The target is the bacterial small ribosomal subunit protein bS18.

Target sequence: MAARPFFRRRKTDPFEGQNAPTIDYKDVKLLQRYVSERGKIVPSRITAVGAKNQRKLARAIKRARFLALLPYAVK

Starting antibody Fv, numbered sequentially along each chain: VH: QVQLQESGPGLVKPSQTLSLTCTVSGGSIGGILNSWSWIRQPPGKGLEWIGVIIYGGLTFYSPSLKSRVSISWDTSKNQFSLKLSSVTPADTAVYYCARNGRSGDAVYLAYWGQGTMVTVSS VL: QSALTQPPSVSGTPGQSVTISCAGANNGGGRLYYVSWYQQLPGTAPKLMIYKVSYRPSGIPDRFSGSKSGNTASLTISGLQAEDEADYYCASQQIGLTTVFGTGTKLTVL

A model of the two together, with the target as the first chain:
């Protein structure tokens, strides 16, 4: 079985630029794209999210979880 | 003990907006972990979840009803409300309000009102 | 949003155990996350029997138990009693605070 290819590190931060989406704890569909099946926040080396926006993303995800908007996977 | 009571018209004509209010007693509607749901049940049929309102007035709706439904609250009256627009006879049902319970990140329908029958007919 | 699949009816005699299944899809809006179970006696509002797959609220007899394996949840009622005759619904929490109910099961106690 061939290994999955890594994304090349040339992508820009998806939260930078004129048409970038806003990081918002209420935007569950957006946040869901940055959470793995096991409930971990996808590492920035995969997503190309910059350090500042990664911290914003982590805070938004934490708040969404506090409000039960993003349940963890059930064992 | 939290208690919930649905109120509103029992008869609504087609194409009008169905409007119901749930009055909450024995607890505050506006607490940060409180969430409040609407559910309906057509006669002789199963339960259908409609939507929820949570802290900050944020709402989430069933995809099948999202285009026609609005849930709001009035924290000063300790009430939350359902509006369903453009009703048809298929919207005839018993309507329940409920308070969600929470255990960690699990959410469930812990306390239910008695339900109110709404008939949509000419 | 597809309803979760339950058998339309099950039956048993007093003292037996019965199991009611609740099946979701393997993806999307029918996937099982946290499951809860509701009993509805004729003419009444539903009552929570099980939450978070297997937990009983205070006041619910321990003869009611819940479990989940894969994308199927189960409610088991042991020591069946006449008063258990009711409709039973499962529900699964979905991502984004939405909830999906099962199709419902009529339990008849013979």
């Amino acid at each position: 079985m061939a290994a999955r290819p890594f994304f090349r590190r040339r992508k820009t931060d998806p939260f930078e630029g004129q048409n970038a989406p806003t990081i918002d704890y209420k935007d569950v569909k957006l946040l869901q794209r940055y959470v793995s099946e096991r409930g971990k926040i996808v590492p920035s080396r995969i997503t190309a999210v910059g350090a500042k926006n990664q911290r914003k993303l982590a805070r938004a995800i934490k708040r969404a979880r506090f409000l039960a908007l993003l349940p963890y996977a059930v064992k | 003990q939290v208690q919930l009571q649905e109120s509103g018209p029992g008869l609504v004509k087609p194409s009008q907006t169905l409007s119901l209010t749930c009055t909450v007693s024995g607890g505050s509607i506006g607490g940060i972990l409180n969430s409040w749901s609407w559910i309906r049940q057509p006669p002789g049929k199963g339960l259908e979840w409609i939507g929820v309102i949570i802290y900050g007035g944020l709402t989430f709706y069933s995809p099948s009803l999202k285009s026609r439904v609005s849930i709001s609250w009035d924290t000063s009256k300790n009430q939350f409300s359902l509006k369903l627009s453009s009703v048809t006879p298929a919207d005839t049902a018993v309507y329940y309000c409920a308070r969600n319970g929470r255990s960690g990140d699990a959410v469930y329908l812990a306390y239910w009102g008695q339900g109110t029958m709404v008939t949509v007919s000419s | 949003q597809s309803a979760l699949t339950q058998p339309p009816s099950v039956s048993g005699t007093p003292g037996q155990s019965v199991t009611i299944s609740c099946a979701g899809a393997n993806n999307g809006g029918g996937r099982l996350y946290y499951v809860s179970w509701y009993q509805q006696l004729p003419g009444t509002a539903p009552k929570l029997m099980i939450y978070k797959v297997s937990y009983r609220p205070s006041g619910i007899p321990d003869r009611f138990s819940g479990s989940k394996s894969g994308n199927t949840a189960s409610l088991t009622i042991s020591g069946l009693q006449a008063e258990d005759e009711a409709d039973y619904y499962c529900a699964s929490q979905q991502i984004g605070l939405t909830t999906v109910f099962g199709t419902g099961t009529k339990l008849t106690v013979l």

All structures and binding outcomes here are computed predictions, not laboratory measurements.

What happens when VH phenylalanine 60 goes to tyrosine and VH aspartate 105 to serine? Predicted binding is stronger, and this variant becomes the reference. In CDR-H2, Tyr60 keeps the ring's packing against target Val28 and Leu69, while its added hydroxyl allows a hydrogen bond to the Lys26 backbone. In CDR-H3, Ser105 gives up the aspartate's contact with Pro71 and its bond to the Tyr72 backbone. Elsewhere, VL Tyr33 gains target Tyr72 and Ala73. The new bond plausibly helps, but neither substitution is tested alone.

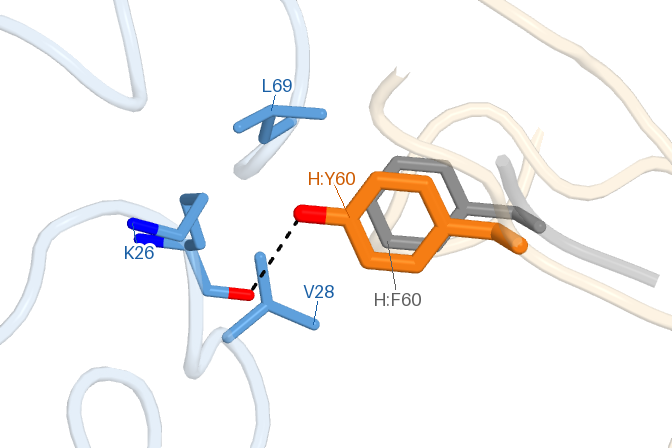
VH phenylalanine 60 to tyrosine beside Lys26, Val28 and Leu69, with the old side chain gray, the new one orange and target residues blue. Dashes in these pictures mark polar contacts in a single prediction; the discussion ignores those that don't recur across predictions.

How does VH serine 103 to glycine fare? It is inferior by the score. This CDR-H3 serine has no steady contact with the target, yet the variant cannot be placed with confidence. Contacts do not explain this, though glycine may make the loop too flexible.

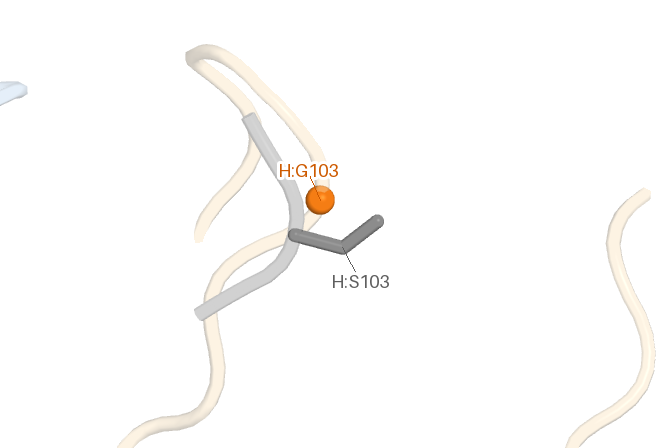
VH serine 103 to glycine, with no target residue close enough to draw.

What about VL glycine 96 to tyrosine? Predicted binding weakens. Gly96, in CDR-L3, forms a backbone-to-backbone hydrogen bond with target Leu69, and with tyrosine no reliable pose emerges. Such a close approach may leave little room for a side chain.

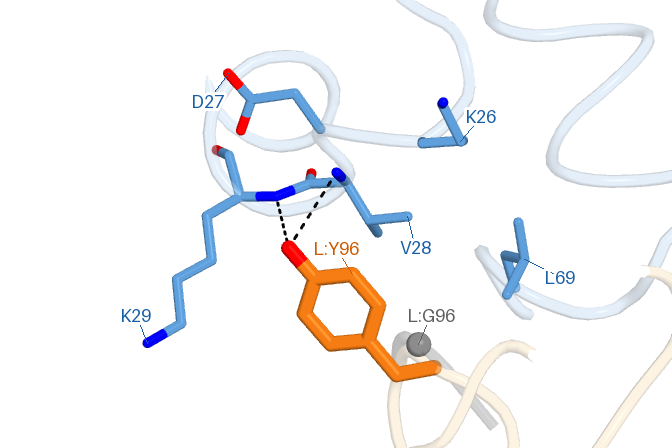
VL glycine 96 to tyrosine near target Lys26, Val28, Lys29 and Leu69.

Suppose we pair VL leucine 32 to asparagine with VL isoleucine 95 to leucine? The variant is superior by the score, and both substitutions enter the reference. In CDR-L1, Leu32 only grazes target Val74, whereas polar Asn32 packs against it and hydrogen-bonds to its backbone, replacing a bond from VL Lys68. In CDR-L3, Leu95 keeps target Val28 and Gln32 and trades Pro71 for Lys29 and Leu70. VL Arg31 and Tyr33 also engage target Gln32, and Arg31 bonds to the Val35 backbone. CDR-L1 seems better seated, though the credit cannot be divided.

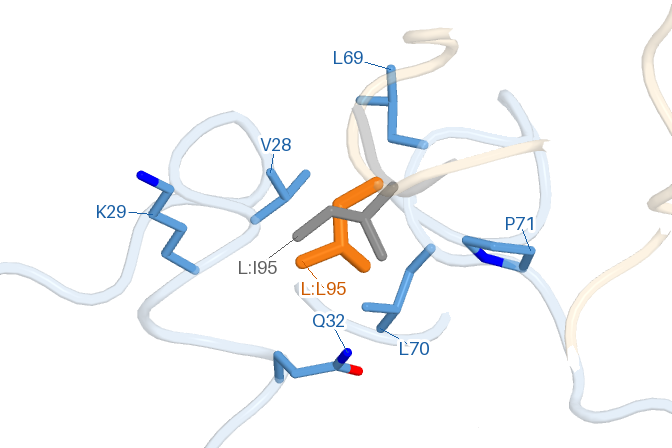
VL isoleucine 95 to leucine among target Val28, Lys29, Gln32, Leu69, Leu70 and Pro71.

What does VL leucine 97 to arginine do? Predicted binding is far weaker. Leu97, in CDR-L3, rests against target Ala68 and Leu69, while the arginine variant has no dependable pose. A charge probably suits this nonpolar patch poorly.

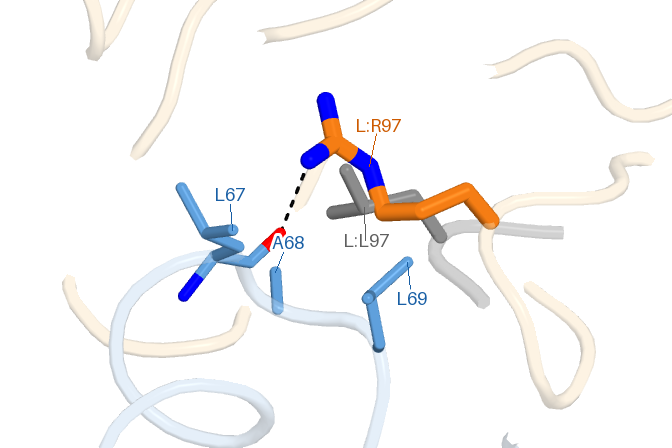
VL leucine 97 to arginine beside target Leu67, Ala68 and Leu69.

And VL tyrosine 34 to aspartate, together with VL glutamine 94 to glycine? By the score, this is markedly inferior. In the reference, Tyr34 of CDR-L1 lies against target Val74, and Gln94 of CDR-L3 just brushes Pro71. The variant's placement is uncertain. Exchanging a ring for a charge could be responsible, as could loosening CDR-L3.

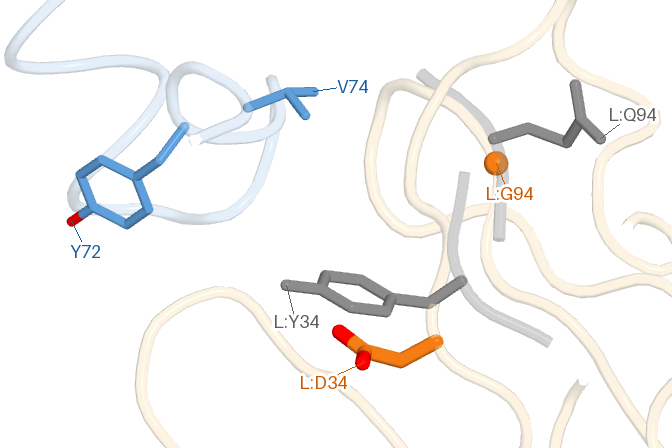
VL tyrosine 34 to aspartate and glutamine 94 to glycine, with target Tyr72 and Val74.

What follows from VH isoleucine 32 to alanine plus VH leucine 58 to lysine? Predicted binding becomes much weaker, and the pose is no longer trustworthy. Ile32 of CDR-H1 covers target Phe66, and Leu58 of CDR-H2 leans on Lys26. Alanine offers less surface, and lysine would bring like charges together, so either might be at fault.

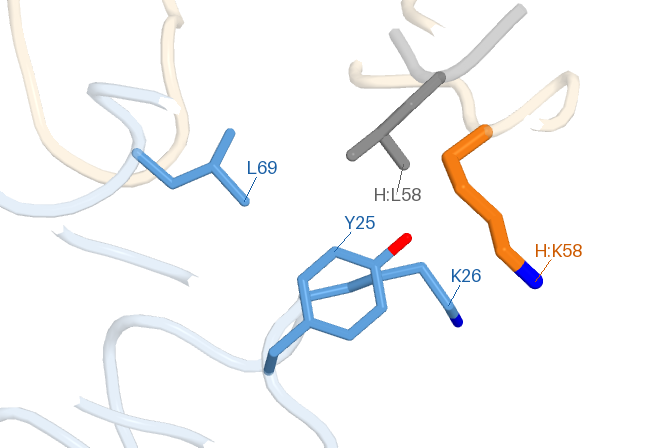
VH leucine 58 to lysine near target Tyr25, Lys26 and Leu69.

How about VH leucine 58 to isoleucine? The score is essentially unchanged, so the reference stands. Isoleucine keeps the contact with target Lys26 and adds Tyr25. Either hydrophobic shape seems to serve, and an extra contact need not bring a gain.

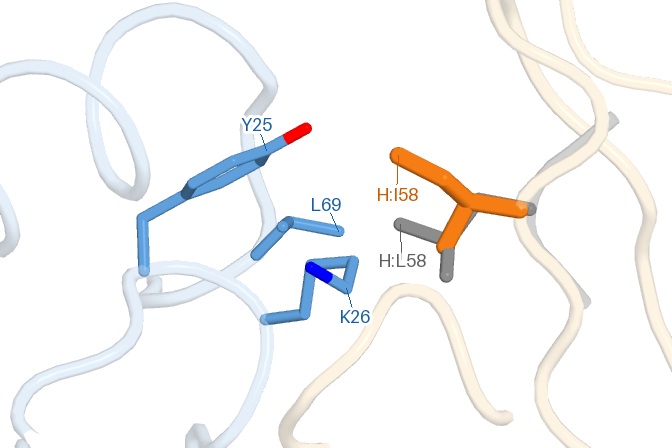
VH leucine 58 to isoleucine near target Tyr25, Lys26 and Leu69.

Where do VH serine 105 to arginine and VL leucine 97 to glutamate lead? To far weaker predicted binding. Ser105 sits against target Tyr72 in the current reference, and Leu97 against Ala68 and Leu69, but the variant finds no convincing pose. Charges of both signs at VL 97 have now accompanied large losses, consistent with a need for nonpolar packing, although the bulky Arg105 may contribute here.

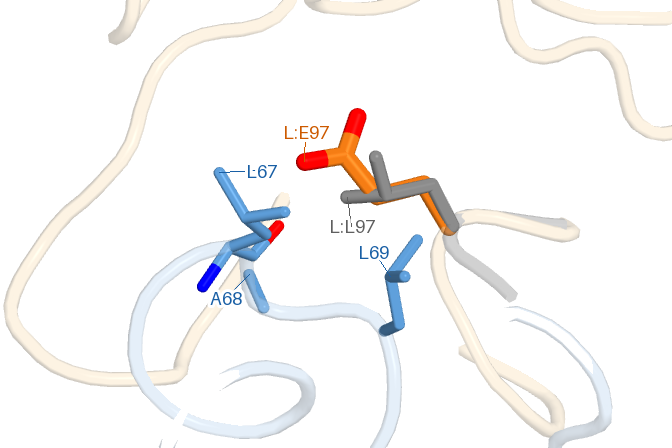
VL leucine 97 to glutamate, with the variant laid onto the earlier design's pose, near target Leu67, Ala68 and Leu69.

What is the effect of VL arginine 31 to threonine? The variant is inferior by the score. From CDR-L1, Arg31 packs against target Gln32 and hydrogen-bonds to the backbones of Gln32, Val35 and Ser36. Threonine holds no lasting contact, presumably because it lacks arginine's reach and multiple hydrogen-bond donors.

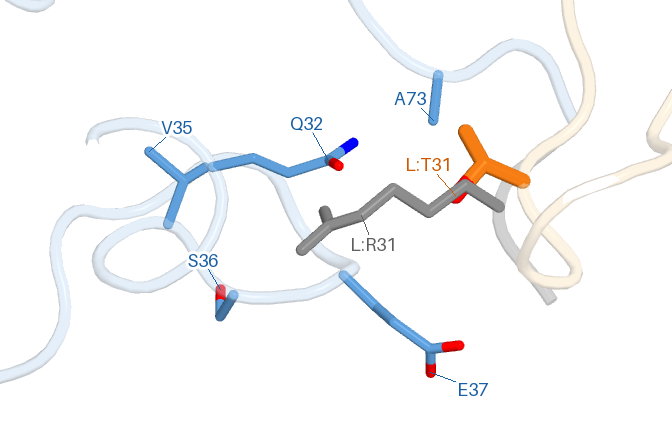
VL arginine 31 to threonine near target Gln32, Val35, Ser36 and Glu37.

What if VL glutamine 94 goes to valine? Predicted binding is weaker. The glutamine's faint touch on target Pro71 disappears, which hardly explains the result. Valine, branched close to the backbone, may alter the shape of CDR-L3.

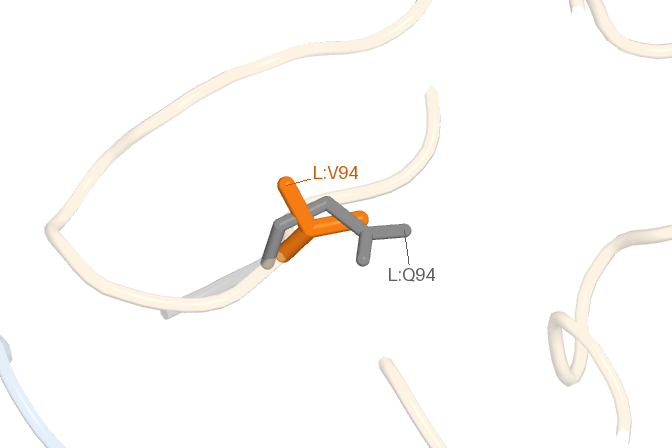
VL glutamine 94 to valine, with no target residue near enough to show.

How do VH serine 105 to proline and VL glycine 96 to glutamine perform together? They prove greatly inferior by the score. Ser105 meets target Tyr72 and Gly96 bonds to the Leu69 backbone, but the variant yields no credible pose. Proline may distort CDR-H3, and glutamine, like tyrosine earlier, may crowd VL 96.

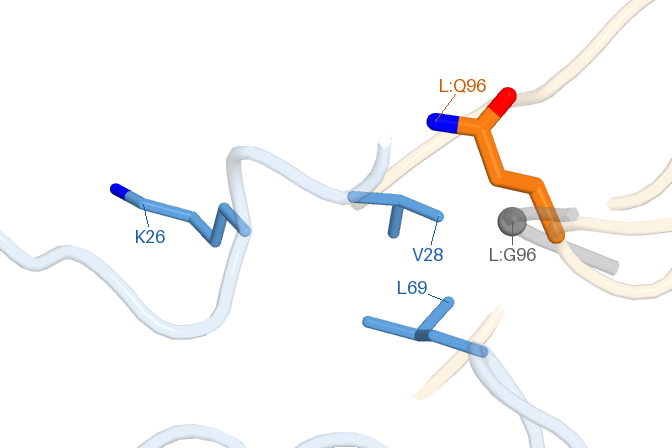
VL glycine 96 to glutamine near target Lys26, Val28 and Leu69.

What comes of VH isoleucine 54 to leucine? Predicted binding strengthens, and the variant is the new reference. In CDR-H2, the isoleucine scarcely reaches target Leu69, whereas leucine packs against it. Moving the branch farther from the backbone apparently improves the fit without changing size or polarity.

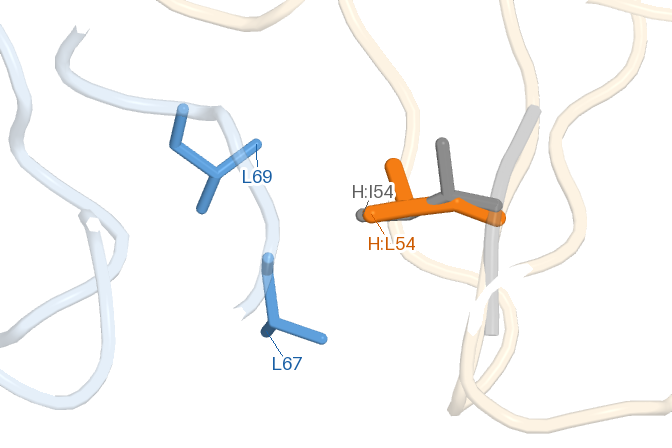
VH isoleucine 54 to leucine beside target Leu67 and Leu69.

What would you expect from VH leucine 33 to glutamine? Predicted binding stays about level, and Leu33 is retained. Both residues pack from CDR-H1 against target Phe66, and glutamine adds a hydrogen bond to its backbone. That bond may simply offset the cost of burying a polar group.

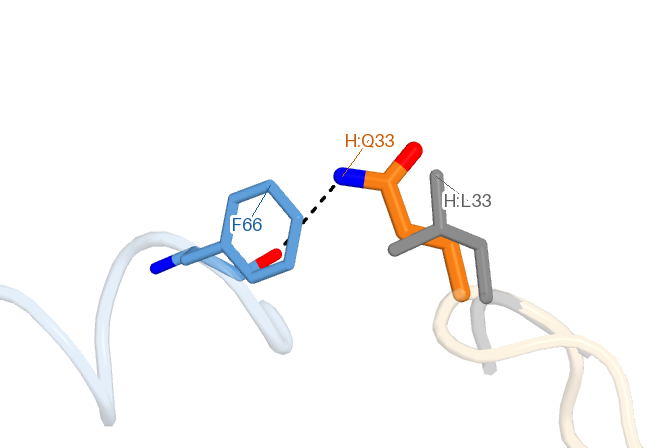
VH leucine 33 to glutamine beside target Phe66.

Now, what about VH serine 105 to glycine with VL asparagine 32 to leucine? This variant is inferior by the score. Gly105 loses the serine's light touch on target Tyr72, and Leu32 barely meets Val74, without the asparagine's hydrogen bonds. Neighboring VL Arg31 also loses its packing on Gln32 and its bond to Val35. Asn32 may help position CDR-L1, though the glycine could matter too.

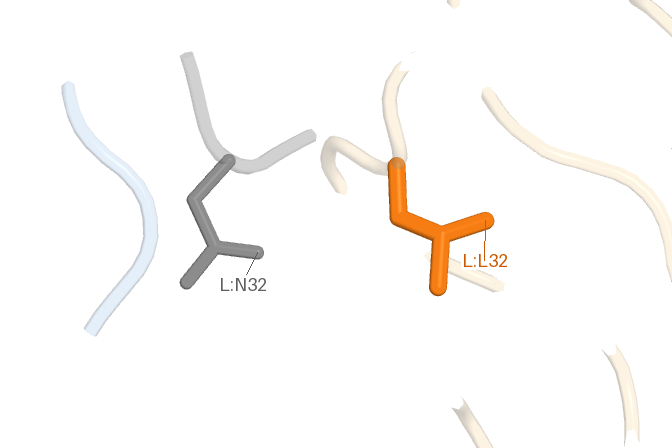
VL asparagine 32 to leucine, with the old binder laid onto the new pose and no target residue close enough to draw.

And if VL asparagine 32 to leucine comes with VH leucine 33 to valine? Predicted binding is much weaker. The shorter Val33 hardly reaches target Phe66, and Leu32 makes no stable contact. VL Arg31 again suffers, losing its packing on Gln32 and its bonds to Val35 and Ser36. The repetition suggests that Asn32 supports Arg31, while poorer coverage of Phe66 may deepen the loss.

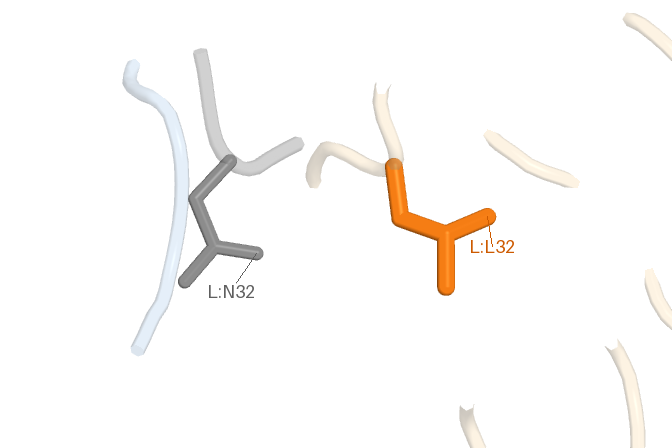
VL asparagine 32 to leucine, shown with the old binder placed on the new pose and no target residue within drawing range.

What does VL glutamine 93 to valine bring? It is superior by the score and becomes the reference. Curiously, this CDR-L3 position goes from packing against target Pro71 to merely skimming it. VH Ser105 now meets Pro71 and bonds to the Tyr72 backbone, and VL Arg31 gains Tyr72. Meanwhile, VL Asn32 loses its backbone bond with Val74, Tyr34 loses Val74, and Leu95 loses Leu70. The smaller residue may let this target loop settle differently.

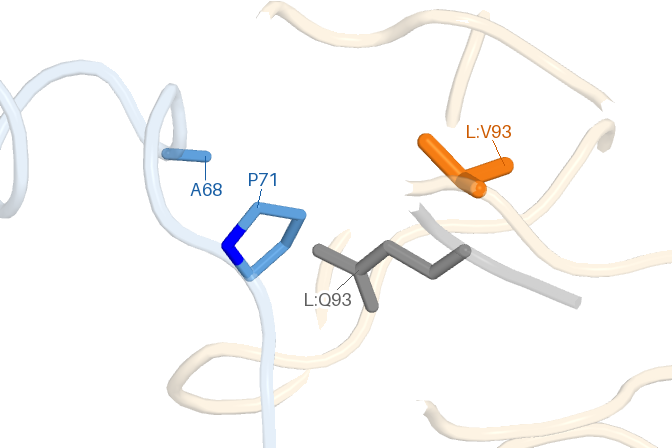
VL glutamine 93 to valine near target Ala68 and Pro71.

Which design is best overall? This last variant, which is far superior to the start by the score and has a confidently predicted interface. It carries VH Leu54, Tyr60 and Ser105, and VL Asn32, Val93 and Leu95.

Final sequence: VH: QVQLQESGPGLVKPSQTLSLTCTVSGGSIGGILNSWSWIRQPPGKGLEWIGVILYGGLTYYSPSLKSRVSISWDTSKNQFSLKLSSVTPADTAVYYCARNGRSGSAVYLAYWGQGTMVTVSS VL: QSALTQPPSVSGTPGQSVTISCAGANNGGGRNYYVSWYQQLPGTAPKLMIYKVSYRPSGIPDRFSGSKSGNTASLTISGLQAEDEADYYCASVQLGLTTVFGTGTKLTVL

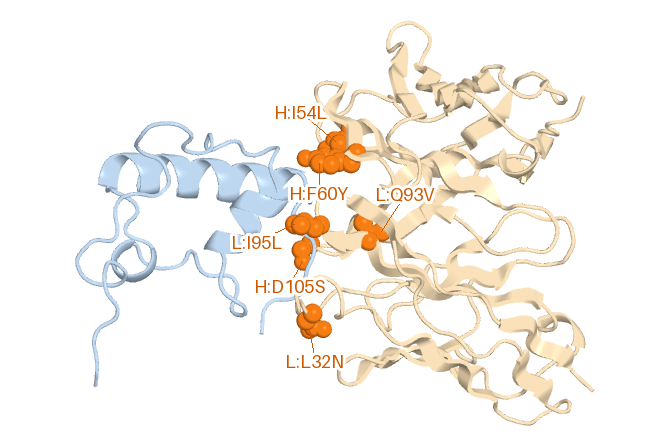
The final complex, with the target pale blue, the binder pale orange and side chains that differ from the start as orange spheres.

So what does bS18 want from a binder? The predictions favor nonpolar packing along its stretch from Phe66 to Ala73. VH Ile32 and Leu33 cover Phe66, with glutamine tolerated at 33. VL Leu97 and VH Tyr60 meet Leu69, and leucine is preferred at nearby VH 54. The rings of VL Tyr33 and Tyr34 lie along Pro71 to Ala73. On the target's other segment, leucine or isoleucine at VH 58 meets Lys26, and VL Leu95 meets Val28, Lys29 and Gln32.

The favored hydrogen bonds go to the target's backbone: VH Tyr60 to Lys26, VH Arg102 to Arg65 and Phe66, VH Ser105 to Tyr72, VL Arg31 to Gln32, Val35 and Ser36, VL Asn32 to Ala73, and VL Gly96 to Leu69.

The predictions argue against charge at VL 97, bulk at VL 96 and shortening VL Arg31. From paired substitutions only, they also discourage leucine at VL 32 and smaller side chains against Phe66. Even VH Ser103 and VL Gln94, with little or no target contact, are best kept, perhaps because they shape the loops that do the binding.